# Fitting a nanobody to a clostridial CdiI immunity protein

This site asks a binder to cover exposed aromatic rings and prolines while also accommodating the asparagines and charged side chains around them. Burying the rings is generally favorable, but a polar group that loses its water needs a new partner. The target is a CdiI immunity protein domain-containing protein from Clostridia, and the sequence may represent just one domain of it.

Target sequence: MKEKLTILYNYLKNNDHMQDANRIAKILDEYDKNGDLSELSIKKIKAMCNPRYLGNLYIKEFPDPYKWWNFLAEIKKSIE

Starting nanobody: AVQLQASGGGFVQPGGSLRLSCAASGFTGDILSMGWFRQAPGKEREFVSAIIVARGYLYYADSVKGRFTISRDNSKNTVYLQMNSLRAEDTATYYCAALVYFPDYDRMIMYWGQGTQVTVSS

The two are predicted to dock like this:
Amino acid sequence: MKEKLTILYNYLKNNDHMQDANRIAKILDEYDKNGDLSELSIKKIKAMCNPRYLGNLYIKEFPDPYKWWNFLAEIKKSIE
Amino acid sequence: AVQLQASGGGFVQPGGSLRLSCAASGFTGDILSMGWFRQAPGKEREFVSAIIVARGYLYYADSVKGRFTISRDNSKNTVYLQMNSLRAEDTATYYCAALVYFPDYDRMIMYWGQGTQVTVSS
């Protein structure tokens, strides 16, 4: 979980999606402090990993946007 | 019934141009993207280009950057691929694709057209 969220953070940061990157950073800070994620943070991750939210972003490391959507879906599945 | 109608393929000499179009109808979900894939004989289907509908972001495979341009018309349900400076390696069947999101079910479904042949021969 932490590894996938860290990767997500780096993709967002590397593409100047800083508002979304900062939201992930706050969740990673919570995970580091508590050793787990709250139900609220899980809900936030699910909402962000939505095709209408993060799925609509340009991510230069993914020249195929369908692979980006698959990555977001994998994150969403891993928290359920 | 969901339909993707692709057209505009044909035979062209190297350095020539073609414009593909793809009209979408019958969708009840949210179209997230429309785009193009291609498949040459004996090769796997490969990504060519896509437009992300909500934000208008344009994606291109490295092999077509600078030569191909994807666009979408004001009707929102037709996408075009302008192919310039065509080469023999661009010869393939070109497939229109649409990714549709159904928010009530939290599902994404990829729809495919029947393809249109592009042949670039020296």
């Amino acid at each position: 979980m932490k590894e996938k969220l860290t990767i997500l953070y780096n993709y967002l940061k590397n593409n100047d999606h800083m508002q979304d990157a900062n939201r992930i950073a706050k969740i990673l800070d919570e995970y580091d402090k508590n050793g787990d994620l709250s139900e609220l943070s899980i809900k936030k991750i699910k909402a962000m990993c939505n095709p209408r939210y993060l799925g609509n972003l340009y991510i230069k490391e993914f020249p195929d946007p369908y692979k980006w959507w698959n990555f977001l879906a994998e994150i969403k599945k891993s928290i359920e | 019934a969901v339909q993707l109608q692709a057209s505009g393929g044909g035979f062209v000499q190297p350095g020539g141009s073609l414009r593909l179009s793809c009209a979408a109808s019958g969708f009840t979900g949210d179209i997230l993207s429309m785009g193009w894939f291609r498949q040459a004989p004996g090769k796997e289907r490969e990504f060519v280009s896509a437009i992300i509908v909500a934000r208008g972001y344009l994606y291109y495979a490295d092999s077509v950057k600078g030569r191909f341009t994807i666009s979408r018309d004001n009707s929102k349900n037709t996408v075009y691929l302008q192919m310039n400076s065509l080469r023999a390696e661009d010869t393939a069947t070109y497939y229109c694709a649409a990714l549709v999101y159904f928010p009530d079910y939290d599902r994404m479904i990829m729809y495919w057209g029947q393809g249109t042949q592009v042949t670039v021969s020296s």

Numbering runs sequentially along each chain and follows no antibody scheme. All structures and effects on binding described here come from computation, and none has been measured.

In the starting model, target Y66 takes a hydrogen bond from binder S33 and is surrounded by binder F37, F47, A50, L99 and M110. Target W69 lies against binder L32, S33, I52, L99 and M108. Farther out, binder D30 and D106 form salt bridges with target R52 and K76, respectively. Each step mutates the best design so far.

## Step 1: D30G and Y101W

With D30G in CDR1 and Y101W in CDR3, predicted binding is essentially unchanged. Glycine gives up the salt bridge to target R52. Tryptophan still lies against target N50, P51 and R52 but lacks the tyrosine's hydrogen bond to N50, and binder P103 also loses its contact with R52. Either these interactions are worth little, or the larger ring compensates for them. The starting design stays.

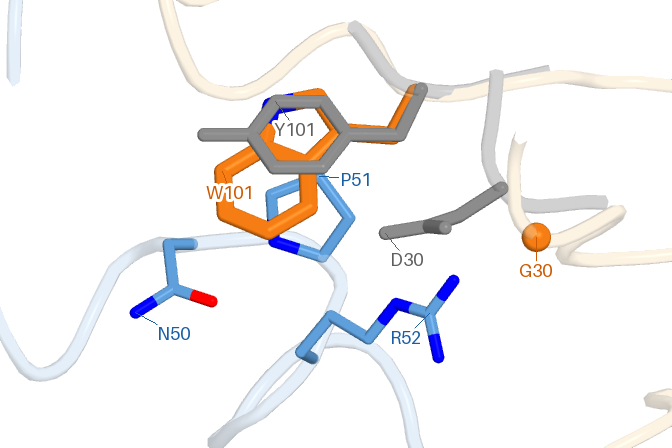
Y101W and D30G beside target N50, P51 and R52, with old side chains gray, new ones orange and target residues blue. These views use one predicted model apiece and draw its polar contacts as dashes; some don't hold up in repeat predictions, and the text doesn't count them.

## Step 2: S33G, Y57R and L99E

The combination of S33G, Y57R and L99E, one in each CDR, comes out behind in the prediction and is dropped. Binder S33 and L99 both meet target Y66 and W69, while binder Y57 rests on target L57 and Y58. The variant cannot be placed reliably, so its contacts are unknown. A carboxylate buried against aromatic rings is plausibly costly, as is losing the serine's hydrogen bond.

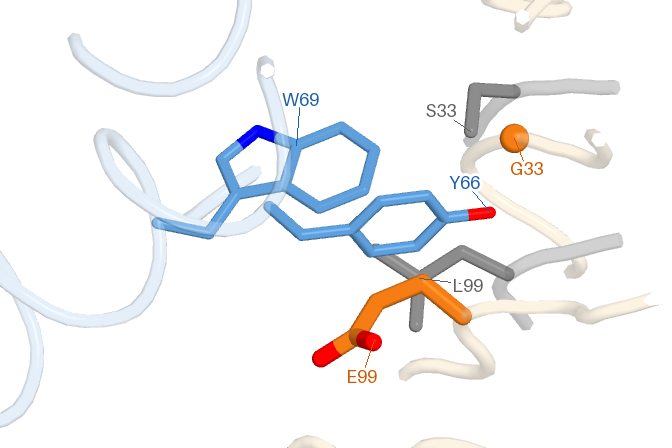
L99E and S33G with target Y66 and W69.

## Step 3: I31L

Predicted affinity is higher with I31L in CDR1, and the mutation is carried forward. Neither isoleucine nor leucine makes a persistent contact with the target, and the neighboring binder L32 actually loses its contact with target P51. The contacts therefore don't explain the gain, though removing a β-branched side chain might let the loop settle differently.

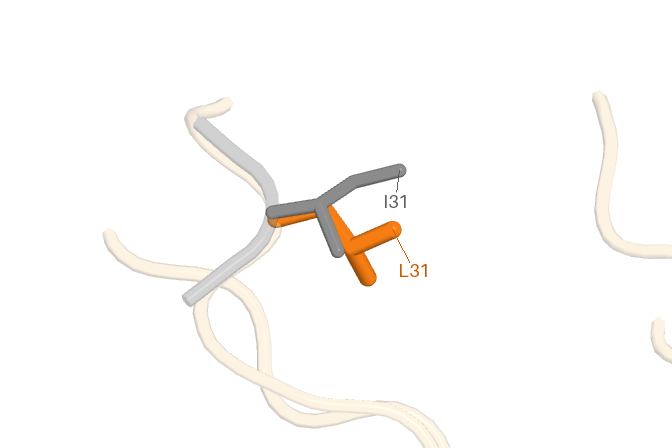
I31L, with no target residue near enough to be drawn.

## Step 4: A50F and A54H

Making A50F and A54H in CDR2 sharply reduces predicted binding, so neither is kept. Binder A50 sits directly against target Y66, whereas binder A54 only grazes target N56. No dependable model of the new complex emerges. My guess is that a phenyl ring cannot fit where a methyl group meets the tyrosine, but the histidine may contribute.

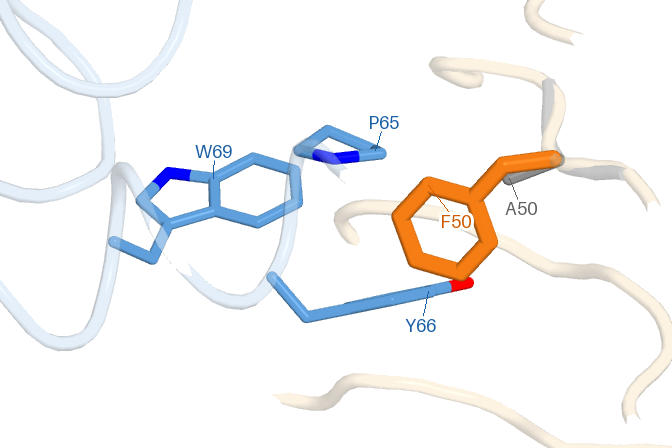
A50F near target P65, Y66 and W69, with the variant laid onto the earlier design's pose.

## Step 5: L32I and P103A

L32I in CDR1 with P103A in CDR3 is expected to hurt badly, and the pair is discarded. Beforehand, binder L32 leans on target W69 and binder P103 just brushes target R52; afterward, the binding mode is uncertain. Both mutations could alter loop shape, since isoleucine moves the branch next to the backbone and alanine releases proline's constraint.

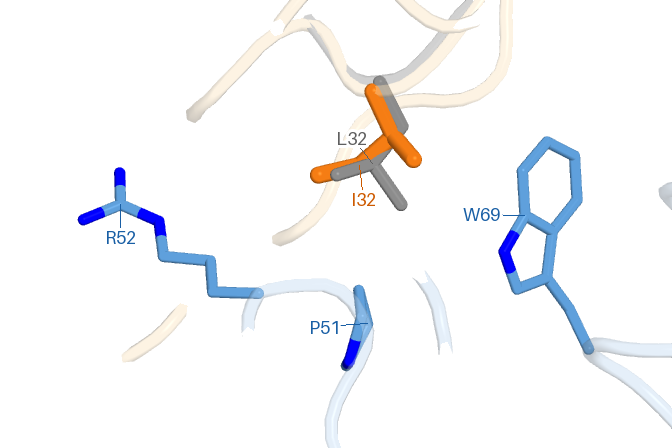
L32I with target P51, R52 and W69.

## Step 6: L32I, R55S and M108L

Predicted affinity is lower when L32I is combined with R55S in CDR2 and M108L in CDR3, so the step 3 design stands. In that design, binder R55 touches target N56, and binder M108 spans target P51 and W69. The variant gives no trustworthy contacts to compare. L32I appears in both this loss and the previous one, which makes it suspect, though it is not tested alone.

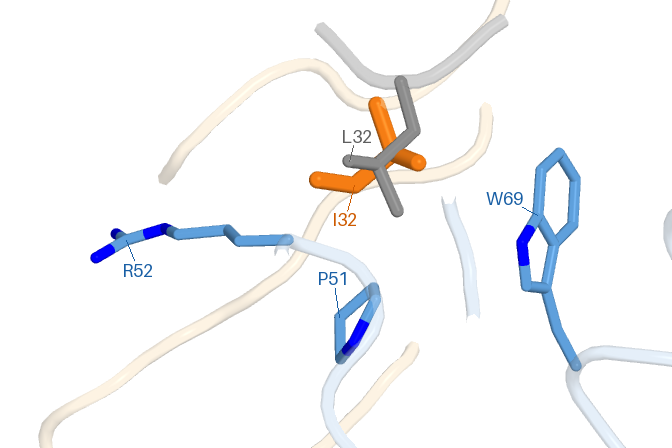
L32I in this variant, shown with target P51, R52 and W69.

## Step 7: I52D and R55H

The CDR2 mutations I52D and R55H reduce predicted binding and are set aside. Binder I52 covers target P65 and W69, a nonpolar patch where aspartate would probably shed water with little in return. Histidine might also disturb the contact with target N56. Both ideas rest on the old contacts, because the variant's placement is unresolved.

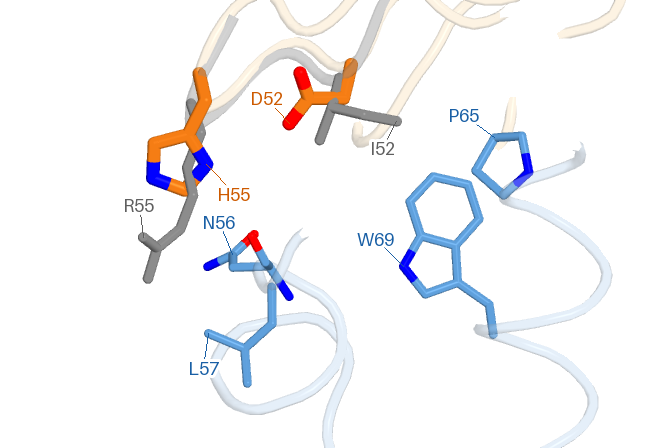
R55H and I52D with target N56, L57, P65 and W69.

## Step 8: D30G, I52V and M108R

Together, D30G, I52V and M108R come out ahead in the prediction, giving a new best design so far. Binder R108 keeps methionine's contacts with target P51 and W69 and adds a hydrogen bond to target N70. Arginine suits such a boundary, since its aliphatic stem can lie along rings while its tip reaches a polar partner.

Valine preserves the contacts with target P65 and W69, and glycine again gives up the salt bridge to target R52. Elsewhere, binder L32 regains target P51, while binder R55 eases away from target N56. The new hydrogen bond is an attractive explanation, but the three mutations share the credit.

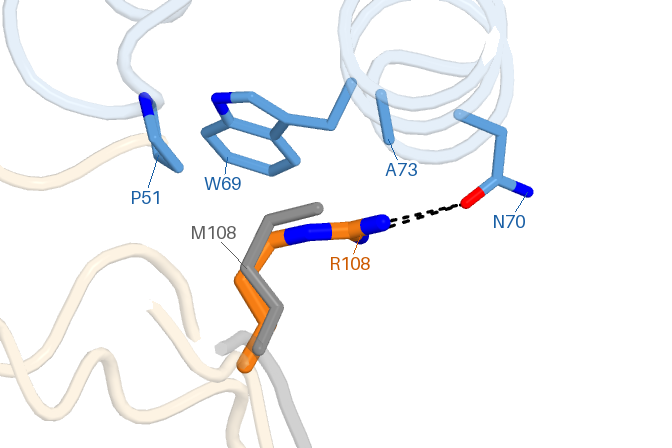
M108R among target P51, W69, N70 and A73.

## Step 9: R55T, F102Y and Y105R

With R55T in CDR2 and F102Y and Y105R in CDR3, predicted affinity is much lower, and the set is dropped. Binder R55 only skims target N56 and L57, and neither CDR3 aromatic touches the target consistently. The old contacts thus offer little explanation, and the new ones cannot be assigned. The two aromatics may support the conformation of CDR3.

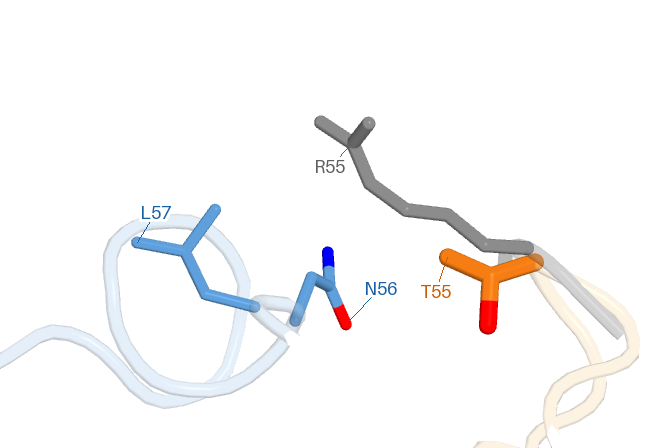
R55T near target N56 and L57, with the variant superimposed on the earlier design's pose.

## Step 10: M34F and L99M

M34F in CDR1 with L99M in CDR3 is expected to help, and both are kept. Binder position 34 stays at the margin of target Y66, and M99 meets target Y66 and W69 as leucine does. Binder A50 gains a contact with target P65. This looks like a finer fit, perhaps because flexible methionine adapts to the rings or because phenylalanine adjusts the structure behind the interface.

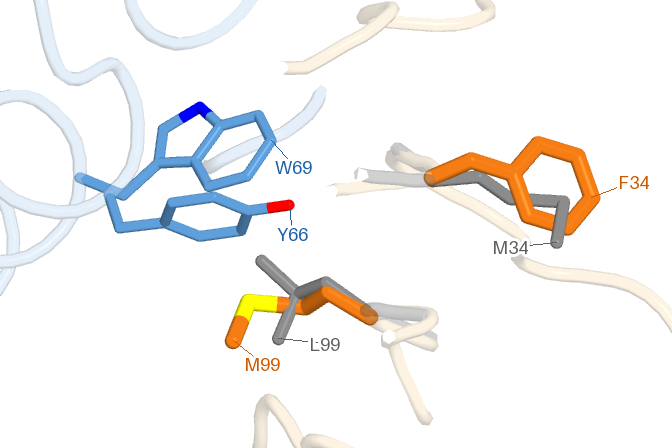
L99M and M34F with target Y66 and W69.

## Step 11: S33G and Y57R

Pairing S33G with Y57R lowers predicted affinity, so the step 10 design stays. Glycine loses the hydrogen bond to target Y66 along with serine's close fit against Y66 and W69. Arginine still rests on target Y58, as the tyrosine does. The visible loss is at binder position 33, making S33G the likelier cause.

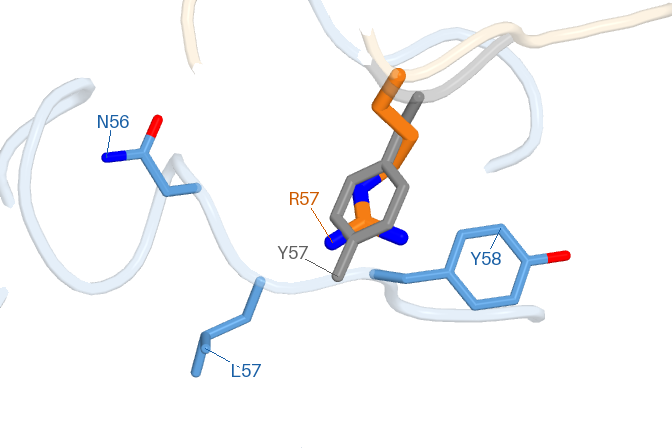
Y57R beside target N56, L57 and Y58.

## Step 12: S33G and R108M

S33G with the reversion R108M falls far behind in the prediction and is discarded. Glycine hardly reaches target Y66 and W69. Methionine keeps target P51 and W69 but loses the hydrogen bond to N70, and a new contact between binder F47 and target P63 does not compensate. Since step 11 shares S33G and costs less, the comparison suggests that binder R108 matters.

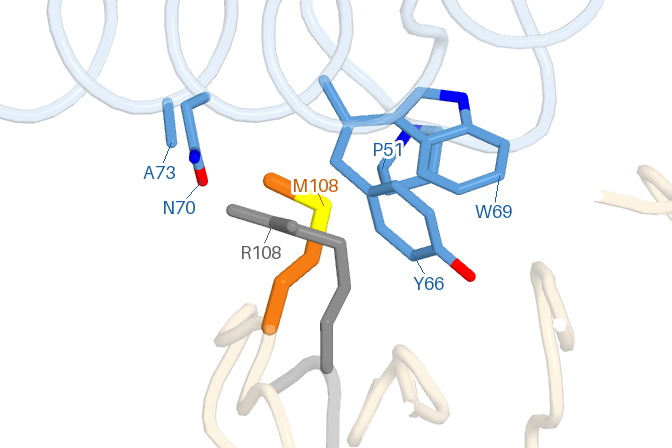
R108M with target P51, Y66, W69, N70 and A73.

## Step 13: Y101L, D106N and R108Y

Three CDR3 mutations, Y101L, D106N and R108Y, greatly reduce predicted binding, and none is retained. Leucine keeps target R52 but loses P51 and the hydrogen bond to N50. Neutral asparagine cannot form the salt bridge with target K76. The new tyrosine holds on to target P51 but loses W69 and N70. Binder A50 and Y59 also slip from target P65 and P63, respectively, so the damage is too widespread to assign to one mutation.

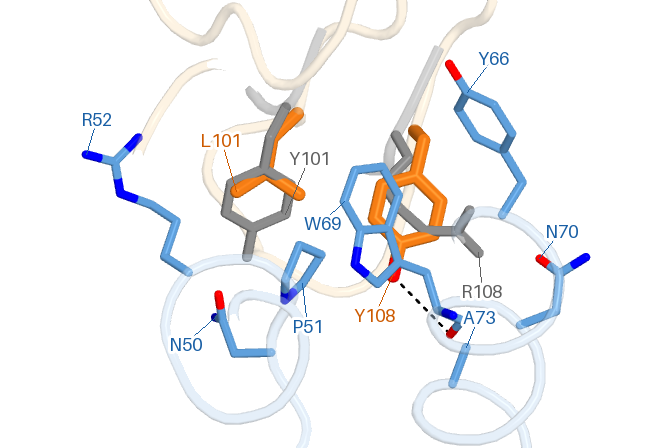
R108Y and Y101L with target N50, P51, R52, Y66, W69, N70 and A73.

## Step 14: Y57F and Y101N

For Y57F with Y101N, predicted affinity is far lower, and both tyrosines stay. There is no reliable bound structure for the variant. Phenylalanine retains the ring that meets target Y58, whereas asparagine is probably too short to cover target P51 and R52 while bonding to N50. I suspect Y101N more, on chemical grounds alone.

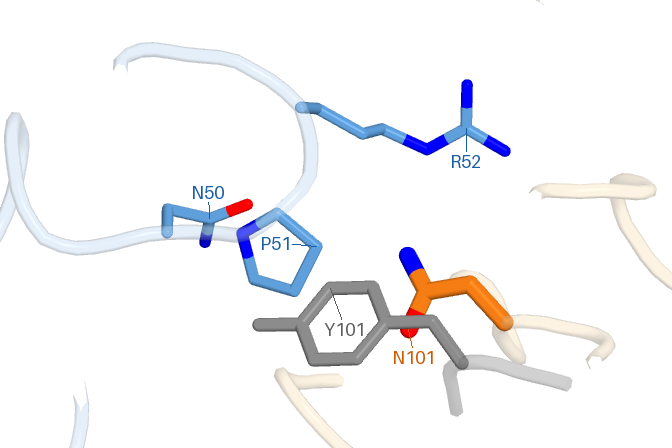
Y101N beside target N50, P51 and R52.

## Step 15: R55T and R107E

R55T in CDR2 and R107E in CDR3 improve predicted binding, and both join the best design so far. The compact threonine settles against target N56, which arginine only grazes. Binder position 107 has no lasting target contact before or after, so any effect there is presumably indirect, perhaps through reduced positive charge. R55T is also present in step 9, which points to F102Y or Y105R as the more likely source of that loss.

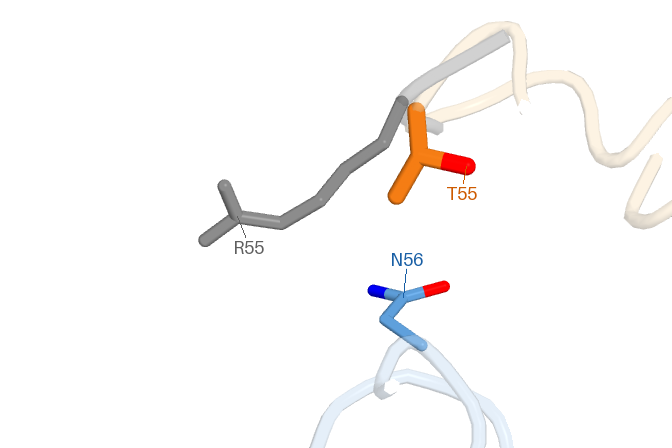
R55T next to target N56.

## Step 16: L32M and M110K

Introducing L32M in CDR1 and M110K in CDR3 is expected to hurt considerably, and neither is adopted. Methionine still meets target P51 and W69, and lysine still meets target Y66. Around them, however, binder S33 and A50 lose their packing against that tyrosine, and binder Y101 loses its hydrogen bond to target N50. A charge in the largely nonpolar pocket may unsettle the fit, although L32M could also shift it.

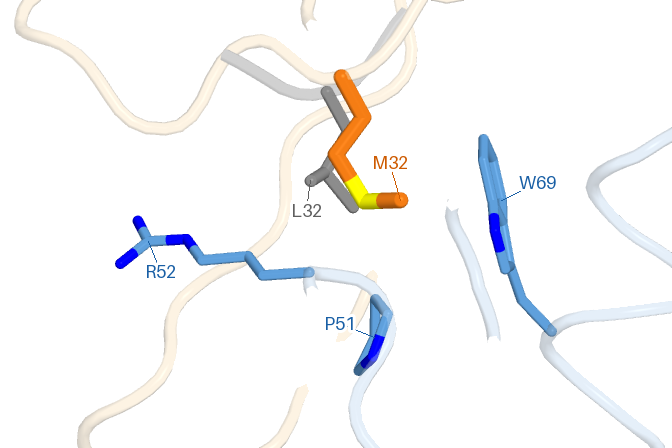
L32M with target P51, R52 and W69.

## Step 17: Y57G and R108W

The prediction puts Y57G with R108W far behind, leaving the step 15 design in place. Glycine abandons target Y58. Tryptophan touches target P51 and A73 but loses arginine's contact with W69 and its hydrogen bond to N70. As with tyrosine at this position, an aromatic side chain does not reproduce what arginine does.

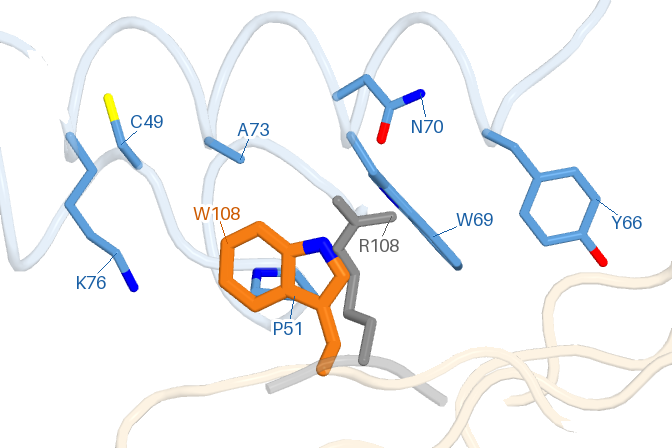
R108W with target C49, P51, Y66, W69, N70, A73 and K76.

## Step 18: L32W and Y59T

With L32W in CDR1 and Y59T in CDR2, predicted binding is greatly reduced, and the pair is dropped. Locally, the contacts look appealing. Tryptophan forms hydrogen bonds to target N56 and the backbone of P51, and extends to target G55 and P65. Threonine bonds to the backbone of target P63, though it gives up Y58 and P65.

Elsewhere, binder F47 gains target P63 and binder Y101 gains target W69. But binder F47 and A50 both lose target Y66, and binder S33 loses target W69. The new contacts seem to come at the expense of the central fit.

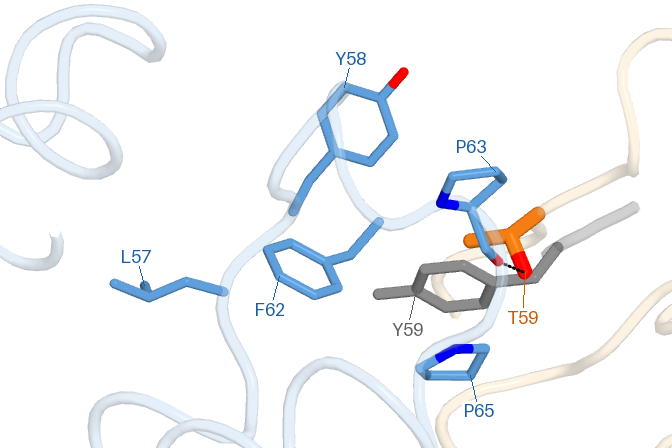
Y59T with target L57, Y58, F62, P63 and P65.

## The design with D30G, I31L, M34F, I52V, R55T, L99M, R107E and M108R

The best design overall is the one from step 15, which also carries the mutations from steps 3, 8 and 10. Its predicted affinity is much higher than that of the starting nanobody, and its interface is modelled with confidence.

Final sequence: AVQLQASGGGFVQPGGSLRLSCAASGFTGGLLSFGWFRQAPGKEREFVSAIVVATGYLYYADSVKGRFTISRDNSKNTVYLQMNSLRAEDTATYYCAAMVYFPDYDERIMYWGQGTQVTVSS

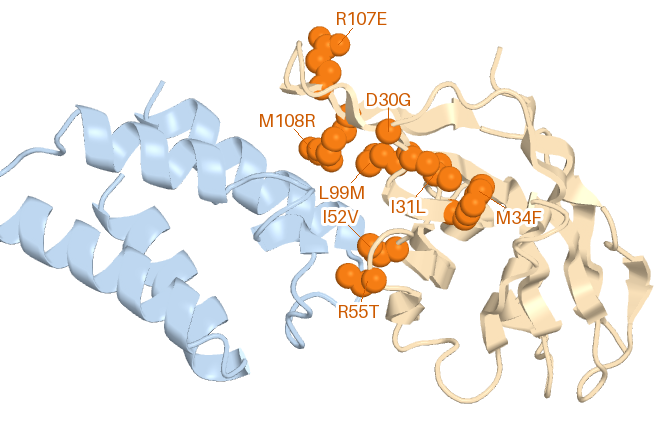
The whole final complex, with the target pale blue, the binder pale orange and side chains that differ from the start as orange spheres.

## What this target wants from a binder

The predictions favor a close, mostly nonpolar fit around target P65, Y66 and W69. The binder supplies it through the framework aromatics F37 and F47, a small A50, and the medium-sized hydrophobic residues L32, V52, M99 and M110. Within that surface, binder S33 provides a small hydrogen-bonding partner for target Y66.

Around this center, they favor side chains that combine packing with polarity. Binder R108 lies along target P51 and W69 and bonds to N70, while binder Y101 covers target P51 and R52 and bonds to N50. Binder Y57 and Y59 put rings against target Y58, binder T55 meets target N56, and binder D106 pairs with target K76. The salt bridge to target R52 appears dispensable, and tryptophan seems tolerated at binder position 101, where variants with smaller residues fare badly.

The predictions disfavor variants that put charge at binder positions 52, 99 or 110, add bulk at 32 or 50, strip 33 or 57 to glycine, or replace R108. These lessons come from combined mutations, so each is an inference. Residues with no direct contact also deserve attention, as I31L shows, and new hydrogen bonds appear to be a poor trade when the fit around target Y66 and W69 loosens.